# Tuning a nanobody against a RidA family protein

The target, a RidA family protein from Hyphomicrobiales: MSTSTQRTPINAEGIVDWGLPYPHAVKFGNLVFLSGQLAQDEATGQPVEGGIQPQTRKVLENIKAVLEAAGTSMDMVLKTSCFLMDRNDFDDFNVVYREFFPKGKEPARSTFQVAKLAPGYIIEIEVIAGIPD

The starting nanobody: EVQLVESGGGLVQPGGSLRLSCAASGFDFSNYAMSWVRQAPGKGLEWVSYINGNGSKTNYADSVKGRFTISRDNSKNTLYLQMNSLRAEDTASYYCARPYFGTPAIDVWGQGTLVTVSS

Residues are numbered sequentially along each chain, without an antibody numbering scheme. All structures and binding effects here are computed and remain to be tested by experiment.

The site is made of target loops. Target W18 lies against the binder's framework residues V37, W47 and W109 and its CDR3 residues P104 and I106. CDR3 also reaches target L20, Q40, A118, P119 and Y121, while N59 in CDR2 hydrogen-bonds to the backbone of target G19.

## Y100R and I106V

Predicted binding is much weaker with these CDR3 mutations. In the starting design, binder Y100 rests on target A118 and P119, and binder I106 on target W18. A charged arginine and a shorter valine may cover these nonpolar surfaces poorly, but the variant cannot be placed reliably.

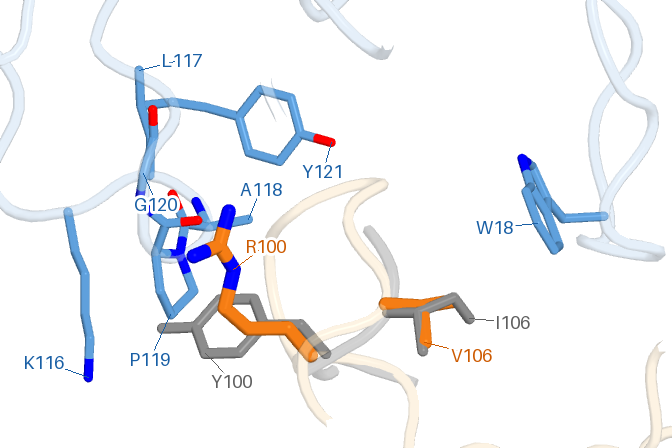
Y100R and I106V are laid onto the earlier pose near target W18, A118 and P119, with old side chains gray, new ones orange and target residues blue. Throughout, dashed lines are the polar contacts of just the one model drawn; the discussion ignores those that don't recur across predictions.

## P104S and I106Y

This pair is predicted to be deleterious, so the starting design stays. Both original residues touch target W18, and binder P104 also meets target L20 and hydrogen-bonds through its backbone to target Q40. The new pose is uncertain, though losing proline's rigid ring could loosen CDR3.

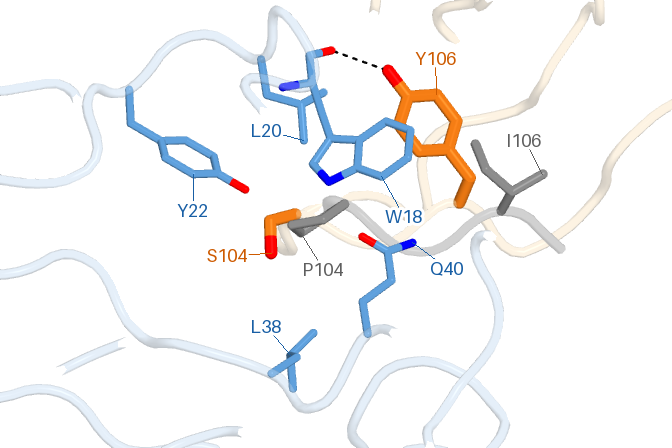
P104S and I106Y are shown with target W18, L20 and Q40.

## G102D and I106M

Predicted binding is stronger, and both CDR3 mutations are carried forward. Where glycine only grazes target L20 and Y22, binder D102 lies against target P21 and makes a backbone hydrogen bond to target Y22. Binder M106 keeps the contact with target W18, and framework Q39 gains a hydrogen bond to the backbone of target A43. The fuller contact at 102 may help, but neither mutation is tested alone.

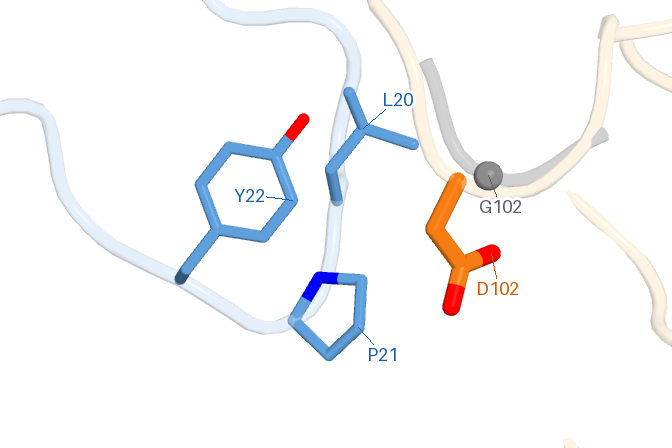
G102D is shown beside target L20, P21 and Y22.

## Y50V and K57H

These CDR2 mutations weaken predicted binding relative to the best design so far and are set aside. Neither original residue touches the target consistently. Binder V50 now meets target G19, while binder H57 finds no lasting partner, so the contacts leave the loss unexplained.

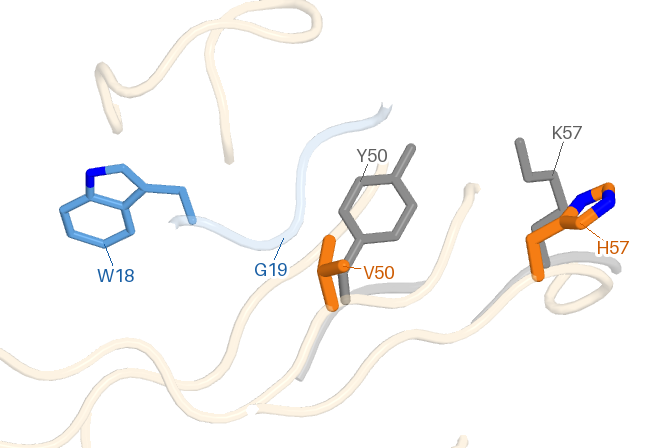
Y50V and K57H appear with target W18 and G19.

## N59F, Y100L and D102F

The combination is predicted to be strongly deleterious, and no dependable pose emerges. Phenylalanine at binder position 59 has no polar side chain to offer the backbone of target G19. The CDR3 mutations may also disturb packing on target P21, A118 and P119.

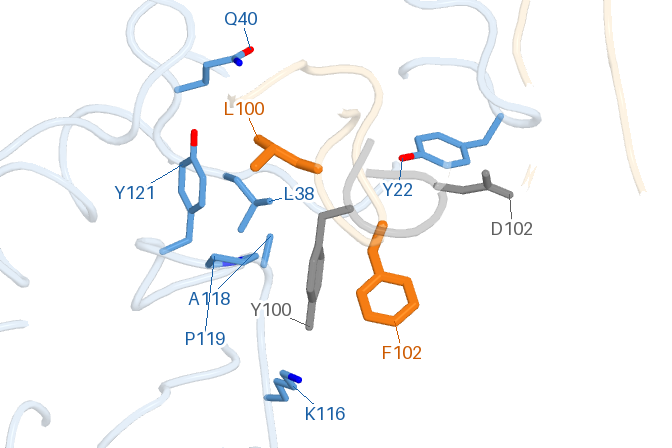
Y100L and D102F are shown near target Y22, A118 and P119.

## Y50V, K57H and P99H

Predicted binding is much stronger, making this the best design so far. All three binder positions previously lack steady contacts. Now V50 and CDR3's H99 pack against target W18, while binder H57 touches target D17 and G19 and hydrogen-bonds to the D17 backbone.

The pose shifts as well. Framework V37 leaves target W18, and framework Q39 and L45 leave target A43. In exchange, L45 meets target Q46, and framework W47 touches target V16 and forms a backbone-to-backbone hydrogen bond with A43.

Only P99H separates this variant from the earlier Y50V and K57H pair, so it makes the difference in this background. Its ring plausibly gives target W18 a new surface to lie against. Whether it needs the other two mutations is untested.

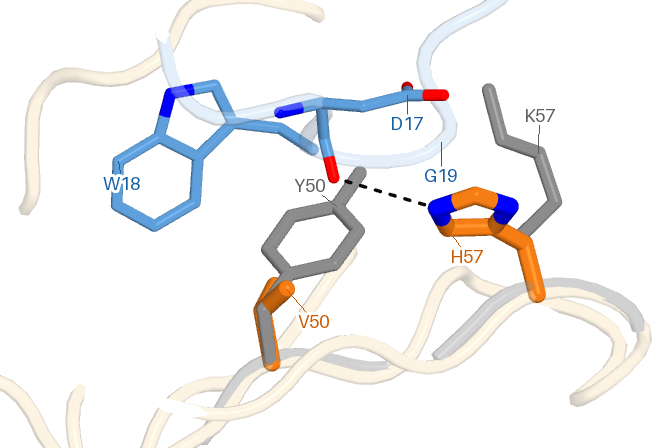
K57H and Y50V are shown near target D17, W18 and G19, with the old binder laid onto the new pose.

## Y100E and M106W

This variant has weaker predicted binding. Binder E100 keeps target P119 but loses A118. Binder W106 adds target T44 and Q46 to methionine's partners, W18 and G45, yet binder T103 and A105 lose target A118 and Y121. Extra bulk on one side of CDR3 may cost contact on the other.

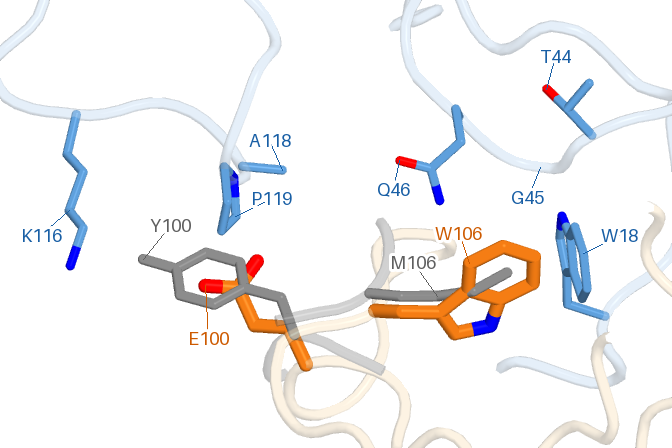
M106W and Y100E appear with target W18, G45, Q46 and P119.

## H57N and D102I

Predicted binding falls sharply. Binder N57 still touches target G19 and hydrogen-bonds to D17, but lacks histidine's packing on D17. Binder I102 retains aspartate's contacts, while neighboring T103 loses target A118. These modest changes do not fully explain so large a drop.

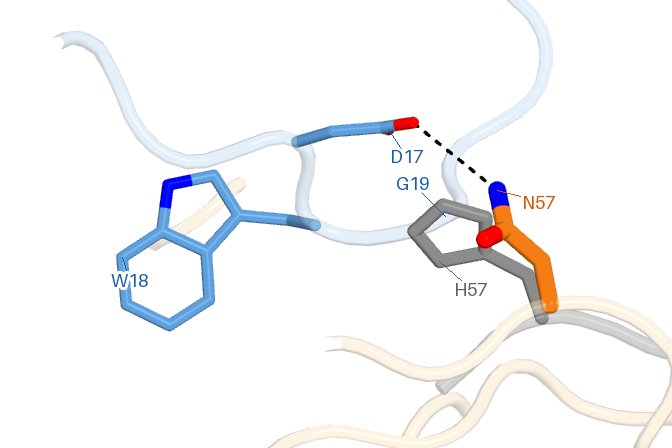
H57N is shown beside target D17, W18 and G19.

## D102P, T103G and P104I

Rewriting this CDR3 stretch is predicted to be highly deleterious. The original residues touch target P21, A118 and W18, and their backbone hydrogen-bonds to target Y22 and Q40. Moving a proline and adding a glycine probably reshapes the loop, though there is no trustworthy pose to confirm it.

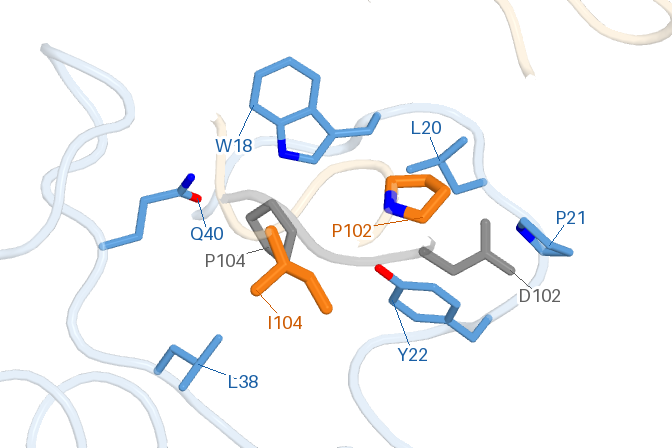
P104I and D102P are shown with target W18, P21, Y22 and Q40.

## A33G, H57I and M106I

Predicted binding is far weaker, and the variant's placement is uncertain. Isoleucine at binder position 57 cannot make a side-chain hydrogen bond to target D17, and at 106 its branched shape may fit target W18 and G45 less well. The part played by CDR1's A33, which only brushes target L20, is unclear.

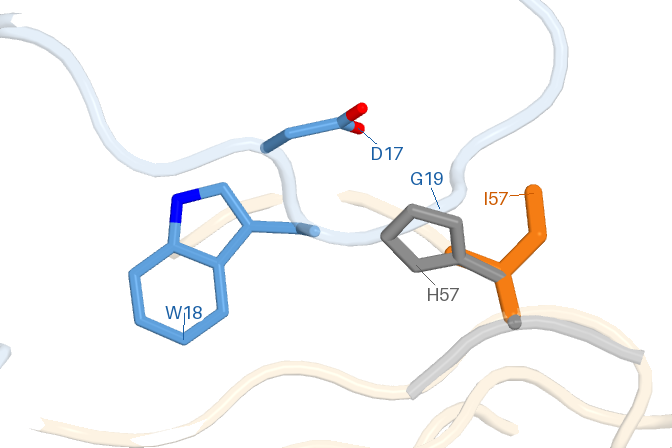
H57I is laid onto the earlier pose beside target D17, W18 and G19.

## S35M, H57M and N59R

Together these are predicted to be strongly deleterious. In CDR1, M35 packs against target W18 more fully than serine does. However, binder M57 loses steady contact and binder R59 rests on target G19, so neither position hydrogen-bonds to the target's D17 backbone any longer. Framework W47 also loses target V16 and A43. Added packing apparently cannot offset these losses.

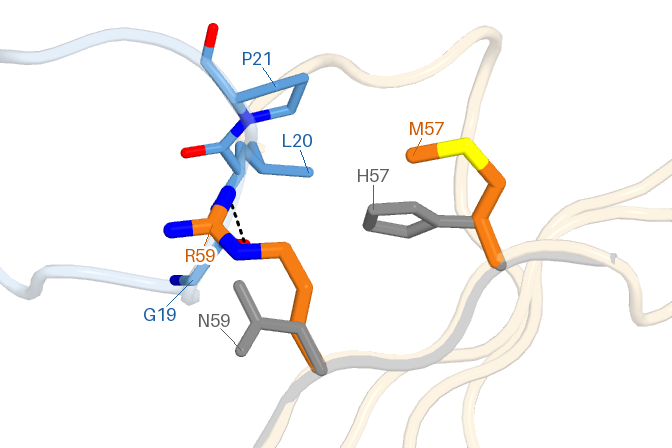
H57M and N59R are shown near target G19, L20 and P21, with the old binder laid onto the new pose.

## N54D and F101E

This pair is predicted to be beneficial and joins the best design so far. Neither position 54 in CDR2 nor 101 in CDR3 touches the target steadily, before or after. Added negative charge or the removal of an exposed hydrophobic ring might help, but the contacts offer no explanation.

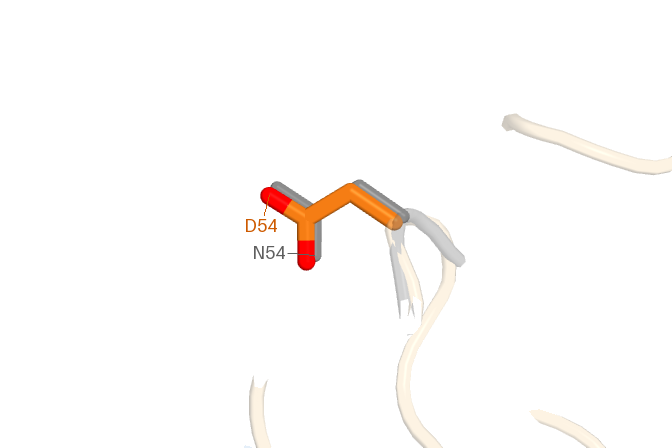
N54D is shown with no target residue close enough to draw.

## D102G and M106I

Restoring these two starting residues makes predicted binding much weaker. Binder G102 keeps the backbone hydrogen bond to target Y22 but loses P21. Binder I106 loses target W18 and only skims G45 and Q46. This suggests that side-chain packing matters even when the backbone bond survives.

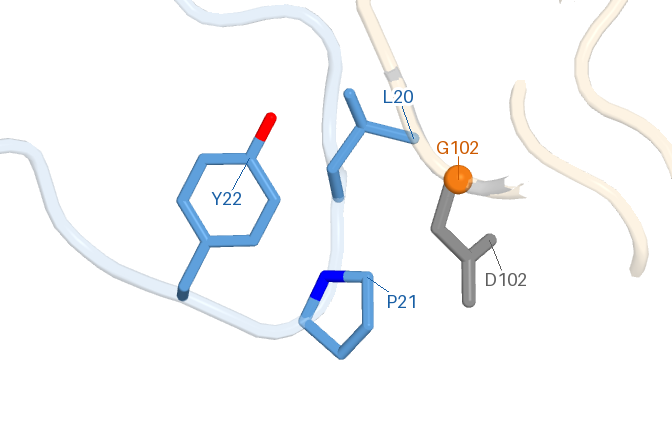
D102G appears beside target L20, P21 and Y22.

## A33Y and N52D

A large loss of predicted binding follows these mutations. Binder Y33 reaches target L20 and P21, but position 52 in CDR2 gives up its packing and hydrogen bond with target G19. Aspartate lacks asparagine's side-chain hydrogen-bond donor, a possible cause, although the bulky tyrosine could also contribute.

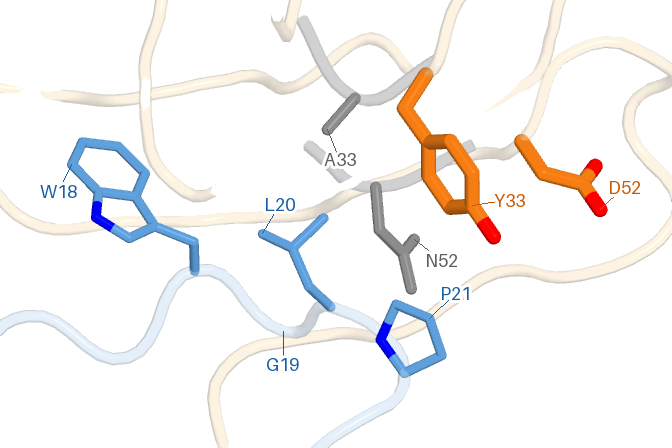
A33Y and N52D are shown with target G19, L20 and P21.

## T103L, A105Y and D107Y

These larger CDR3 residues are predicted to be highly deleterious. Binder Y105 adds target L38 and A118 to its contact with Y121, and binder Y107 settles on target P119. Meanwhile, binder L103 loses A118 and binder Y100 loses P119. The new rings seem to displace existing partners.

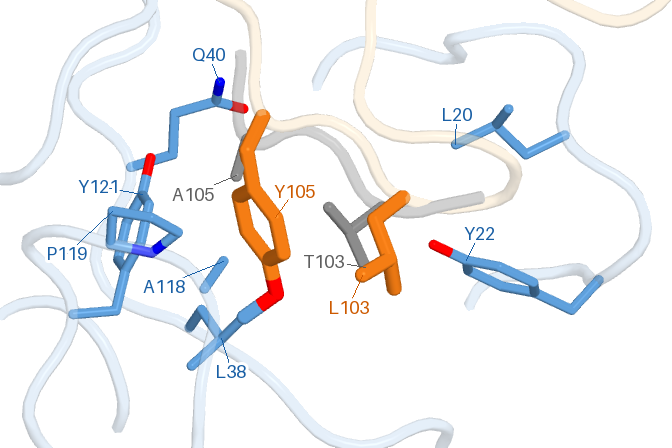
A105Y and T103L appear with target L38, A118 and Y121.

## H99M, P104T and A105M

Predicted binding is much weaker, with no reliable pose. The variant removes the rings of binder H99 and P104, both of which lie against target W18. Methionine may also crowd the spot where binder A105 meets target Y121.

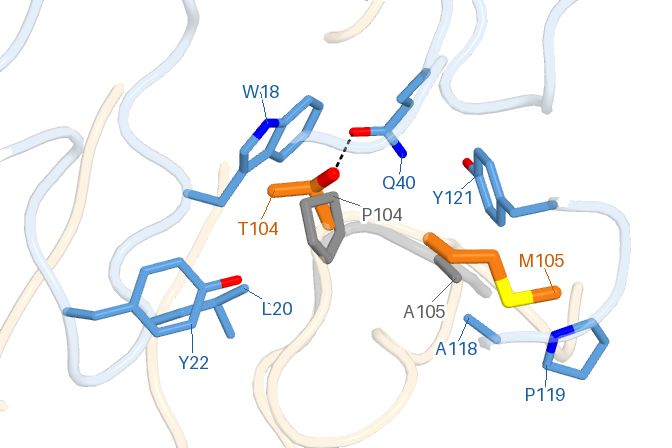
P104T and A105M are shown near target W18, Q40 and Y121.

## A33V, H99N and Y100R

This variant is predicted to bind far more weakly. Binder V33 gains packing on target L20, but binder N99 scarcely reaches target W18, and binder R100 scarcely reaches target A118 and P119. Binder N52 also loses its hydrogen bond to target G19. Aromatic rings appear to suit positions 99 and 100 better.

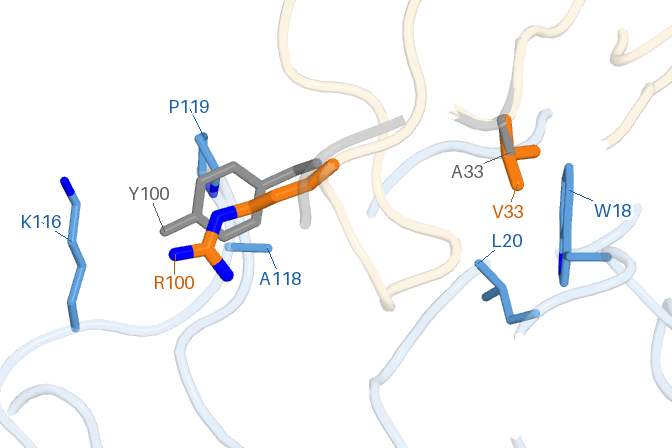
Y100R and A33V appear with target L20, A118 and P119.

## What the target wants from a binder

The best design overall carries Y50V, N54D, K57H, P99H, F101E, G102D and I106M: EVQLVESGGGLVQPGGSLRLSCAASGFDFSNYAMSWVRQAPGKGLEWVSVINGDGSHTNYADSVKGRFTISRDNSKNTLYLQMNSLRAEDTASYYCARHYEDTPAMDVWGQGTLVTVSS

Its predicted binding is much stronger than that of the starting design, and its interface is modelled with confidence.

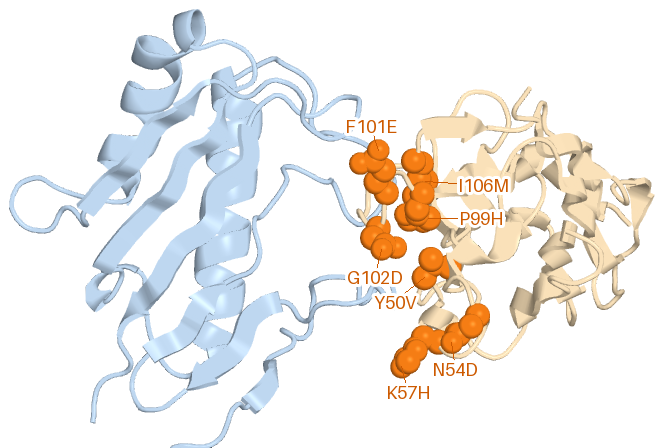
The final complex is shown with the target pale blue, the binder pale orange and side chains that differ from the start as orange spheres.

The predictions favor surrounding target W18 with rings and nonpolar side chains: binder W47, V50, H99, P104 and a flexible M106. Beside this cluster, they favor polar CDR2 residues, with N52 and N59 hydrogen-bonding to the target backbone at G19 and D17, and H57 resting on G19.

In CDR3, the preferred set is an aromatic Y100 on target A118 and P119, D102 on target P21 and Y22, and compact T103 and A105 on target A118 and Y121. Acidic residues at binder positions 54 and 101 are favored as a pair, despite having no steady contact.

Since the mutations come in groups, most single-position preferences remain inferences. Overall, the predictions argue against replacing binder P104, removing the rings at 99 and 100, sacrificing CDR2's hydrogen bonds, or adding bulk that gains new contacts at the expense of established ones.